A binder for this site had to cover greasy helix surfaces while also satisfying the backbone hydrogen-bond donors and acceptors of an exposed strand, with polar and charged groups close by. The target was a uroporphyrinogen decarboxylase (URO-D) domain-containing protein from a Paracoccaceae bacterium, and the binder was an 86-residue minibinder. All structures were computed, and every effect was judged by comparing predicted interfaces, with nothing measured.

Target sequence: MLISKITEATVDYLSKQIEAGADVVKLFDSWAGSLPGFLVEKYSLKPMKEIAERLKGIFPDVQVIVFPRGVGPHYTKFSQISAFDCVALDSNLPLPWAKENVQKNIVVQGNLDPSFLVSGGRMMIEEIQNIKKMFSDGGHIFNLGHGITPNADIKNVETLIDTLHK

Starting binder: SRLRRLPISDLTVESIQVIPDPDDPNRGWVAISARYRGERRQGAFPASAPDDEDAAVQALMQFAIDLAANDNGPLRVAAVSLDLLS

The two are predicted to dock like this:
Amino acid sequence: MLISKITEATVDYLSKQIEAGADVVKLFDSWAGSLPGFLVEKYSLKPMKEIAERLKGIFPDVQVIVFPRGVGPHYTKFSQISAFDCVALDSNLPLPWAKENVQKNIVVQGNLDPSFLVSGGRMMIEEIQNIKKMFSDGGHIFNLGHGITPNADIKNVETLIDTLHK
Amino acid sequence: SRLRRLPISDLTVESIQVIPDPDDPNRGWVAISARYRGERRQGAFPASAPDDEDAAVQALMQFAIDLAANDNGPLRVAAVSLDLLS
Repeated sequence: MLISKITEATVDYLSKQIEAGADVVKLFDSWAGSLPGFLVEKYSLKPMKEIAERLKGIFPDVQVIVFPRGVGPHYTKFSQISAFDCVALDSNLPLPWAKENVQKNIVVQGNLDPSFLVSGGRMMIEEIQNIKKMFSDGGHIFNLGHGITPNADIKNVETLIDTLHK
Repeated sequence: SRLRRLPISDLTVESIQVIPDPDDPNRGWVAISARYRGERRQGAFPASAPDDEDAAVQALMQFAIDLAANDNGPLRVAAVSLDLLS
């Protein structure tokens, strides 16, 4: 089955990275939100859970971050998986909802919309500060809500970094 | 090279390597080793562009964000994109 082949190859690859010194692994399912809601558990959550469980069976100290992009309310299901240490939030998820329904269960990562690295300016800085404040009462690792885009401006990345450091 | 001109403070790249997936020509990784504030930090990222230099630049920008966001962490991160829909 294609999913089991992907799972085995991913565990194999990530095991090599952990052996080479990786402390944290991050699993991206950028198309999870394209699944009909009743299939999210079978085709996104279960494969990522199996990968995480297999890796932790081999490397008990490894930390696992998962990114099931676009699954909306199904984020709660991912937050409840003991094999996951952190759930990365996409940029479409409302911050108050994510605080109450996801961060309550697990450390969250994210979720700045990468379009701010194109436009930049005061609006970007204010949104970074808003995200940090919203998640300040729990576990949070600042990051983008999905991967950086080719048209991102390096000056805006510098401004982001400066804003994180104050 | 364009990578040497990135004005990212406190980050000195030691190596950056674009690694194709031998089993899938449309997949690959970018492995980065750098000194960040005097400490060696490492990361591996999915290759996100077909041109090796563009993929390396995007991975380095993402790595810089990861490092700044986790300033106190000794974390070395390996990331994988799953294509579970194809």

In the starting model, the binder's fourth strand paired with the target strand running from V24 to F28. Its helix lay against target L144, I148, I154, V157 and L160, and its leucine-rich tail reached target M48, I51, W31 and L35. Each round introduced mutations into the running best and was compared with it.

## Round 1

W29->F left the modelled interaction about the same and was not kept. Binder W29 had both rested against target Y13 and hydrogen-bonded to it. Phenylalanine retained only the nonpolar contact, while a salt bridge appeared between binder D66 and target K26. The indole hydrogen bond therefore seemed dispensable.

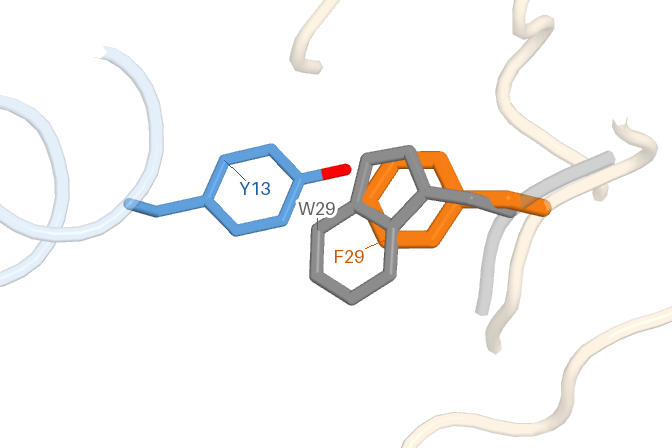
W29->F beside target Y13, with the old side chain gray, the new one orange and target residues blue. Here and below, any dashes link polar atoms that lie close in one sampled model; the text goes by what most predictions agree on, which may be fewer bonds.

## Round 2

P7->A + I8->A + R76->L was predicted to make little difference to binding. The alanines gave up the loop's contacts with target I154 and I161. Leucine at strand position 76 still lay against target G21 and A22 and paired with V24, but lost the hydrogen bonds to D23. The contacts did not explain why these losses were tolerated, and the starting design remained the running best.

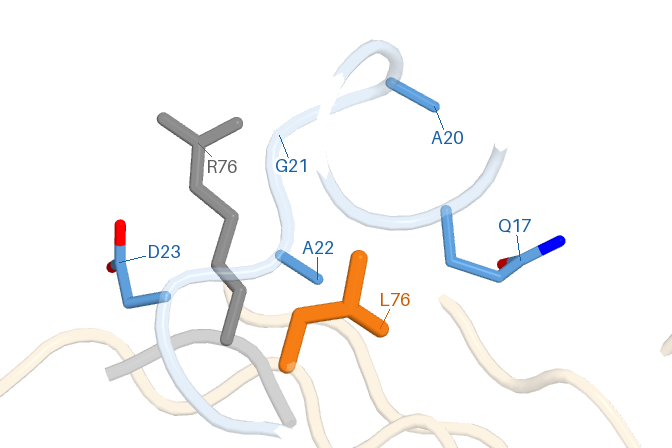
R76->L with target Q17, A20, G21, A22 and D23.

## Round 3

A79->H was predicted to boost binding and was carried forward. In the pairing strand, alanine had touched target F28, whereas histidine lay against target K26. Binder S81 now met F28, and binder Q58 reached target T149. The larger, polar ring probably covered the lysine's long side chain in a way a methyl group could not.

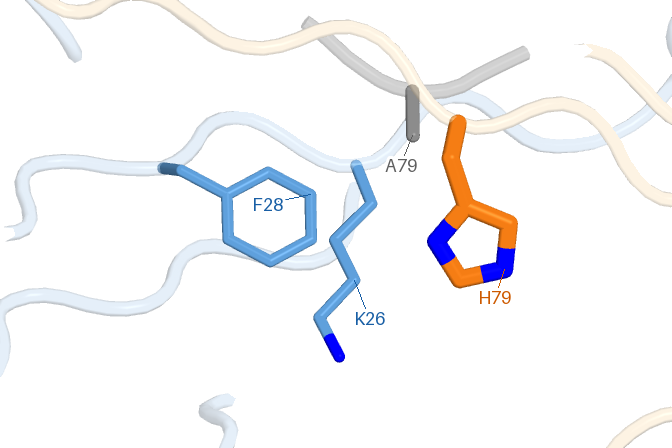
A79->H with target K26 and F28.

## Round 4

With D71->E + A78->L, the modelled interaction was essentially unchanged, and neither mutation was retained. Either acid at loop position 71 only grazed target H165. Leucine at strand position 78 touched target A22 but lacked alanine's backbone hydrogen bond to target V24, so added bulk may simply have displaced strand pairing.

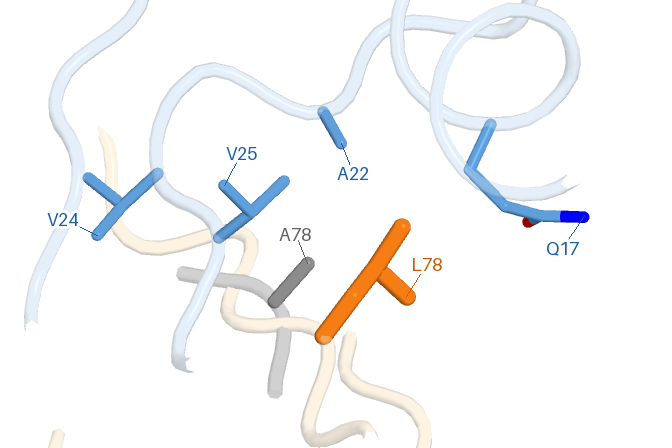
A78->L with target Q17, A22, V24 and V25.

## Round 5

Q58->E + A69->G + V77->I gave what was expected to be a stronger binder, which became the running best. In the helix, E58 kept glutamine's contacts with target I148, T149 and P150, while G69 formed a backbone hydrogen bond with target F142, which alanine had only brushed. In the strand, I77 sat more fully against target V24.

The pose shifted, bringing binder N70 onto target I141 at the expense of some strand pairing with target V24 and K26. Removing a methyl group may have let the helix approach more closely, but no single mutation could be credited.

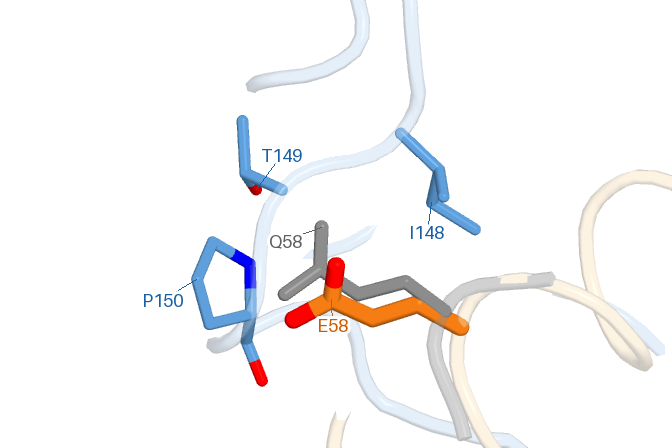
Q58->E with target I148, T149 and P150.

## Round 6

The modelled interaction got stronger with L6->F + S9->K + P46->F, and all three were kept. In the N-terminal loop, phenylalanine rested on target I154, which leucine had scarcely reached. Positions 9 and 46 made no lasting target contact before or after. The pose moved again, with binder I8 gaining target V157 and binder H79 leaving target G21 and A22. Better coverage of the hydrophobic helix was a plausible cause, although indirect effects could not be excluded.

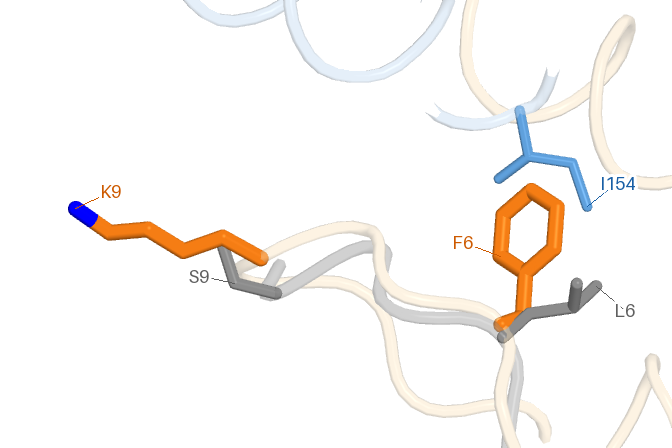
L6->F + S9->K with target I154.

## Round 7

R40->P + N70->F + R76->H was expected to bind about as well as the running best and was set aside. Position 40 stayed off the interface, and F70 added target I65 to asparagine's contact with target I141. Where arginine had only skimmed the target, H76 lay against G21 and A22 and hydrogen-bonded with A22, D23 and V24. Hydrogen bonds from binder Q62 to target I148 and binder D71 to target H165 disappeared, perhaps offsetting these gains.

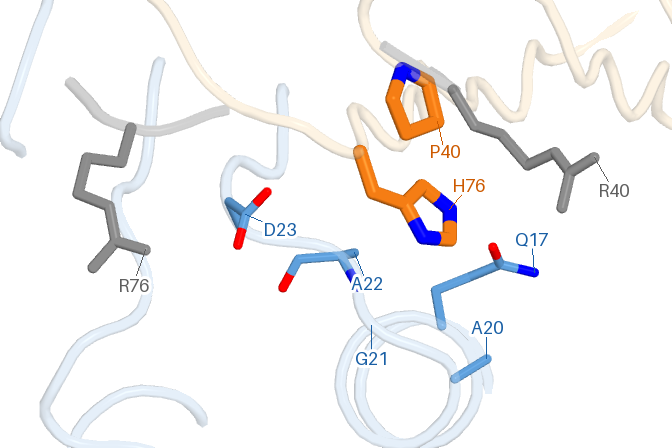
R76->H + R40->P with target Q17, A20, G21, A22 and D23, the old binder laid onto the new pose.

## Round 8

W29->I had no clear effect on predicted binding and was not adopted. Isoleucine touched target Y13 without tryptophan's hydrogen bond, and binder F46 also came against that tyrosine. Together with round 1, this suggested that position 29 needed neither a donor nor an aromatic ring.

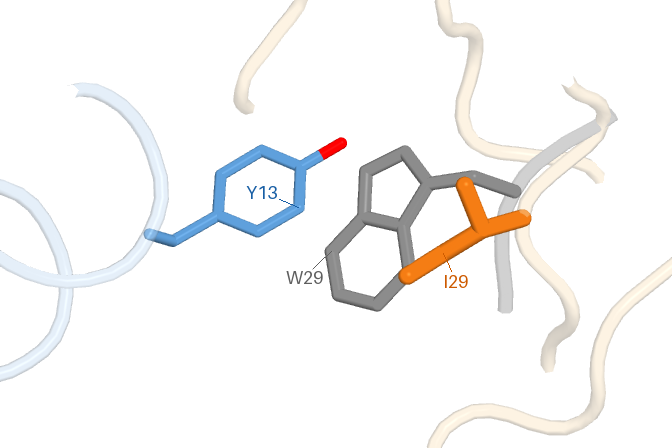
W29->I with target Y13.

## Round 9

F6->L + P74->T + L84->M was predicted to diminish binding and was discarded. Leucine still touched target I154, but the neighbouring binder residues withdrew, P7 from target I154 and I8 from target V157 and E158. Loop position 74 had no lasting contact in either form. In the tail, methionine reached target I51, whereas leucine had brushed T10 and F28. The loosened N-terminal loop offered a likely explanation, consistent with round 6.

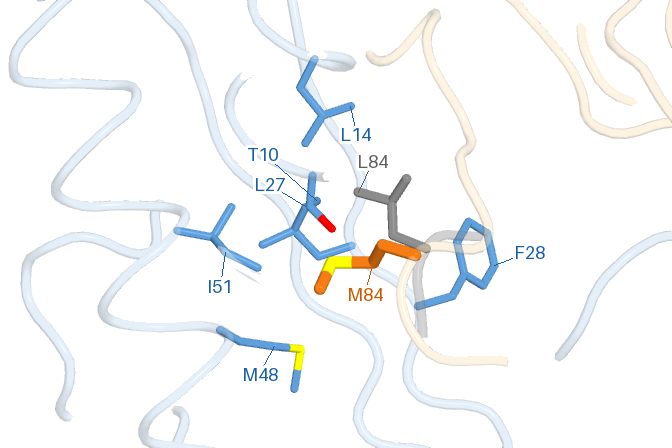
L84->M with target T10, L14, L27, F28, M48 and I51.

## Round 10

For Y36->H + R37->K + R76->K, the modelled interaction held steady, and the running best stood. Histidine lost tyrosine's hydrogen bond to target H165, K37 touched that residue less than arginine had, and binder D71 also lost its bond to it. K76, like arginine, only skimmed target D23 and V24. The polar contacts around H165 apparently contributed little.

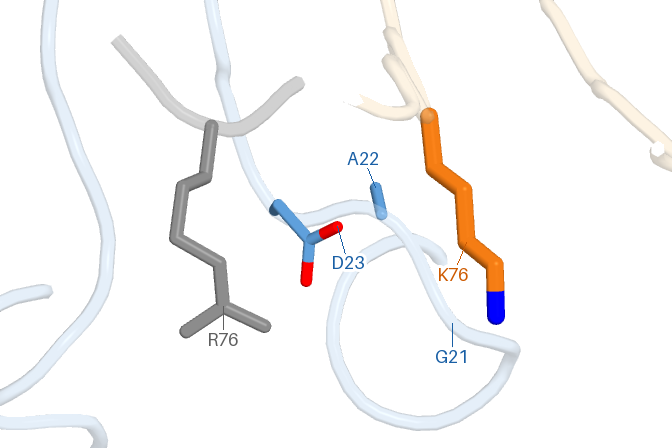
R76->K with target G21, A22 and D23, the old binder laid onto the new pose.

## Round 11

Q42->R was predicted neither to boost nor to diminish binding, and was not kept here. Both side chains, on the binder's third strand, made only glancing contact with target A20, so the added charge had no evident partner.

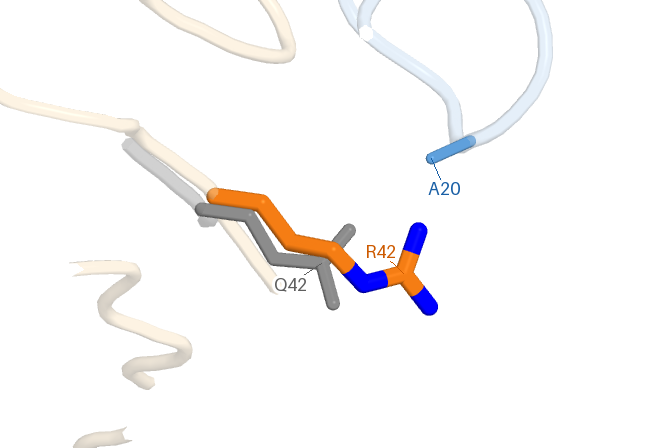
Q42->R with target A20.

## Round 12

L75->D + R76->H produced a design expected to be a stronger binder, and it became the running best. Loop position 75 exchanged leucine's side-chain contacts for a backbone hydrogen bond to target D23, although this placed two acids close together. H76 settled against target G21 and A22 and paired with D23 and V24. Binder A78 and H79 engaged target K26, and binder F46 met target Y13.

Tighter strand pairing probably outweighed the repulsion. Histidine had made similar contacts in round 7 without a net gain, so any benefit seemed to depend on the accompanying mutations.

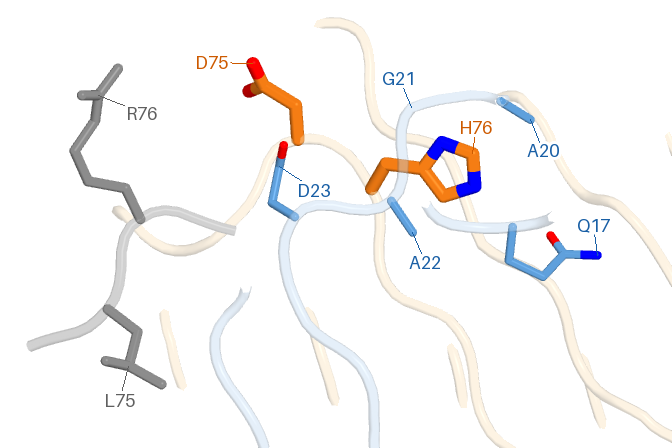
R76->H + L75->D with target Q17, A20, G21, A22 and D23, the old binder laid onto the new pose.

## Round 13

R37->Y + G69->L + H76->I was expected to be a much weaker binder and was rejected. The complex could not be modelled reliably, so no new contacts could be assigned. Previously, R37 had touched target H165, G69 had sat near target I141, F142 and L164, and H76 had begun the strand pairing. Leucine might have crowded the helix end, or branched isoleucine might have fitted poorly against target G21 and A22, but the cause was unresolved.

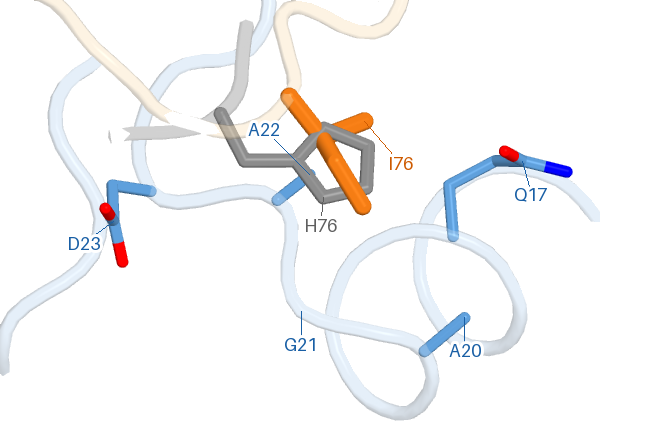
H76->I with target Q17, A20, G21, A22 and D23.

## Round 14

The modelled interaction got far weaker with K9->R + A44->G + D83->F, and the set was dropped. Positions 9 and 44 lost faint contacts, with target D162 and with target Y13 and Q17 respectively. In the tail, aspartate had lain against target W31, whereas phenylalanine only grazed target I6. Binder L85 left target T10, and binder F46 left target Y13. A displaced tail, or a third strand loosened by glycine, could have accounted for the decline.

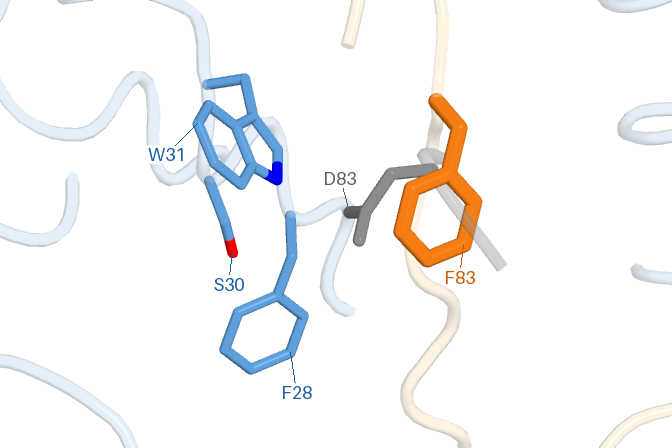
D83->F with target F28, S30 and W31.

## Round 15

Reversing two earlier mutations, E58->Q + I77->V was predicted to diminish binding and was not retained. Glutamine hydrogen-bonded to the backbone of target I148 but lost glutamate's contact with T149. Valine made only marginal contact with target V24, against which isoleucine had rested. The pose shifted, and binder P74 and D75 released target V24 and D23. Because G69 remained, the result supported a role for E58, I77 or both.

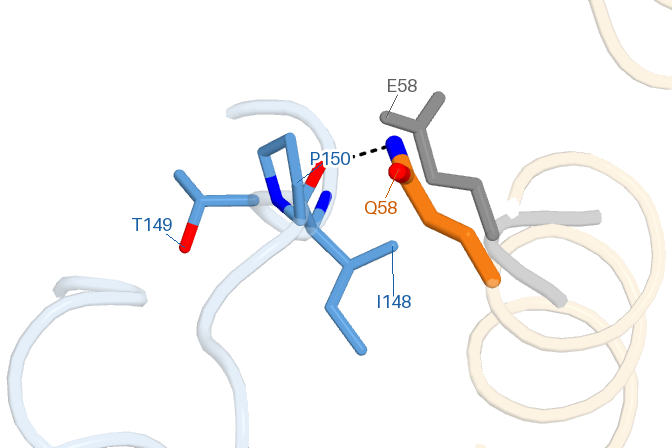
E58->Q with target I148, T149 and P150.

## Round 16

F6->Y + F46->I + E58->L was predicted to diminish binding sharply, leaving the running best in place. Tyrosine scarcely reached target I154, where phenylalanine had sat, and I46 lost the aromatic contact with target Y13. L58 kept target I148 and P150 but not T149, while binder M61 lost target A152. Several surfaces loosened together, so the large loss could not be assigned to one mutation.

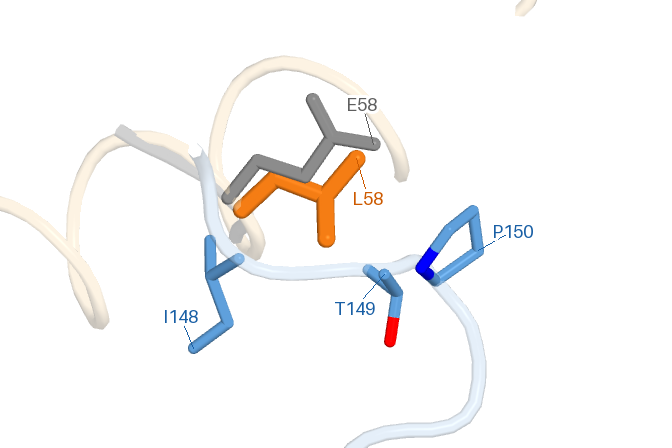
E58->L with target I148, T149 and P150.

## Round 17

With Q42->R + D75->H, the modelled interaction got stronger, and both were carried forward. Position 42 made no lasting target contact. Histidine kept the backbone hydrogen bond to target D23, lay against that residue and removed the like-charge pairing. Binder F46 moved from target Y13 to F28, and binder P7 regained target I154. Since Q42->R alone had been neutral in round 11, relief of repulsion at position 75 was the likelier cause.

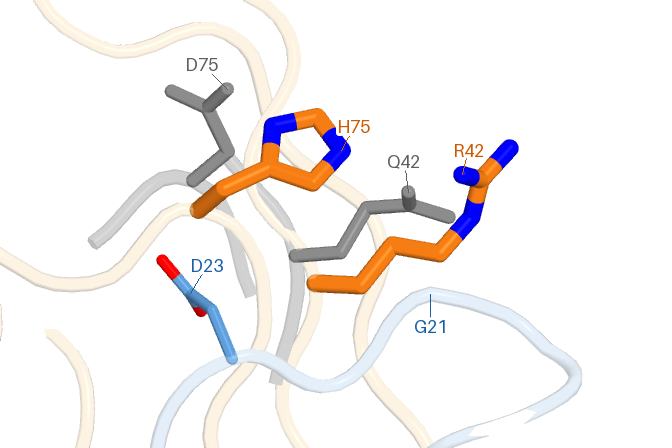
D75->H + Q42->R with target G21 and D23.

## Round 18

A44->S + N70->F + S81->D left predicted binding about level and was not adopted. S44 hydrogen-bonded to target Q17, which alanine had only brushed, and F70 touched target I141 as asparagine had. D81 lay more closely against target F28 than serine and bonded to target S30. However, binder D83 approached the like-charged target D29, and binder G69 lost its bond to target F142, possibly cancelling the gains.

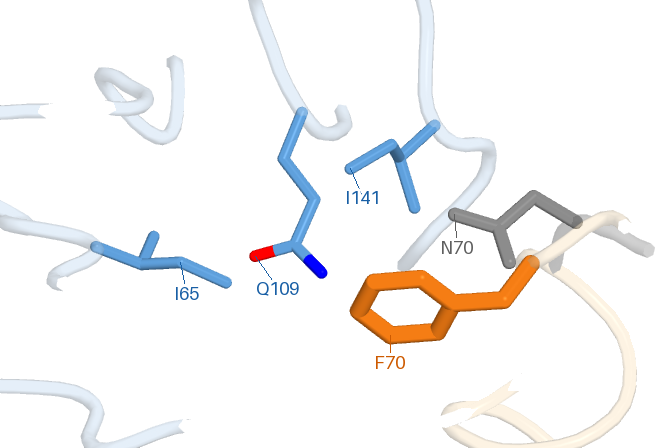
N70->F with target I65, Q109 and I141.

## The final design

The design from round 17 was the best overall. It had a confidently modelled interface and was expected to be a much stronger binder than the start, carrying L6->F + S9->K + Q42->R + P46->F + Q58->E + A69->G + L75->H + R76->H + V77->I + A79->H.

Final binder: SRLRRFPIKDLTVESIQVIPDPDDPNRGWVAISARYRGERRRGAFFASAPDDEDAAVEALMQFAIDLAGNDNGPHHIAHVSLDLLS

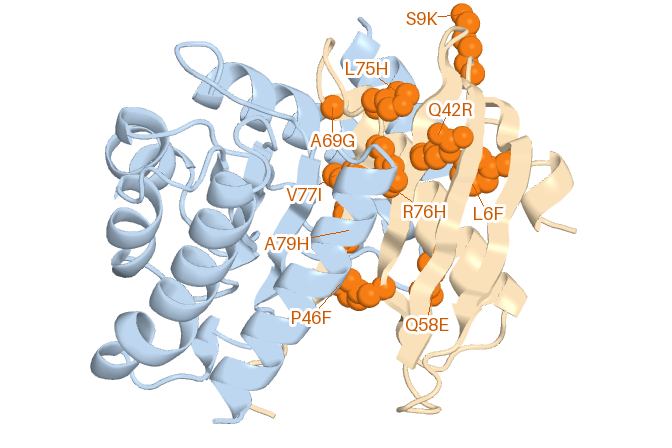
The whole final complex, with the target pale blue, the binder pale orange and side chains that differ from the start as orange spheres.

## What the target wanted

The predictions favored a binder strand paired with target D23 to F28. Histidines suited positions 75 and 76 at its entrance, with isoleucine at 77 against target V24, alanine at 78, and histidine at 79 over target K26 and F28. Of these, only the benefit of H79 was shown in isolation. Binder V80, L82, L84 and L85 supplied nonpolar contacts along the adjoining target helices.

On the other side of the site, the favored designs covered target I154, V157 and L160 with binder F6, M61 and I65. They placed glutamate at 58 beside target T149 and P150, and glycine at 69 next to target F142. Binder Q62 and D66 hydrogen-bonded to target N143, and F46 offered an aromatic ring to target Y13 or F28.

Hydrogen bonds to target Y13 and H165 appeared optional. The predictions argued against an acid beside target D23 where histidine could serve, and against combinations that replaced F6, shortened I77, or put bulky nonpolar groups at binder positions 58, 69 or 83, although each of these warnings came from mutations made together.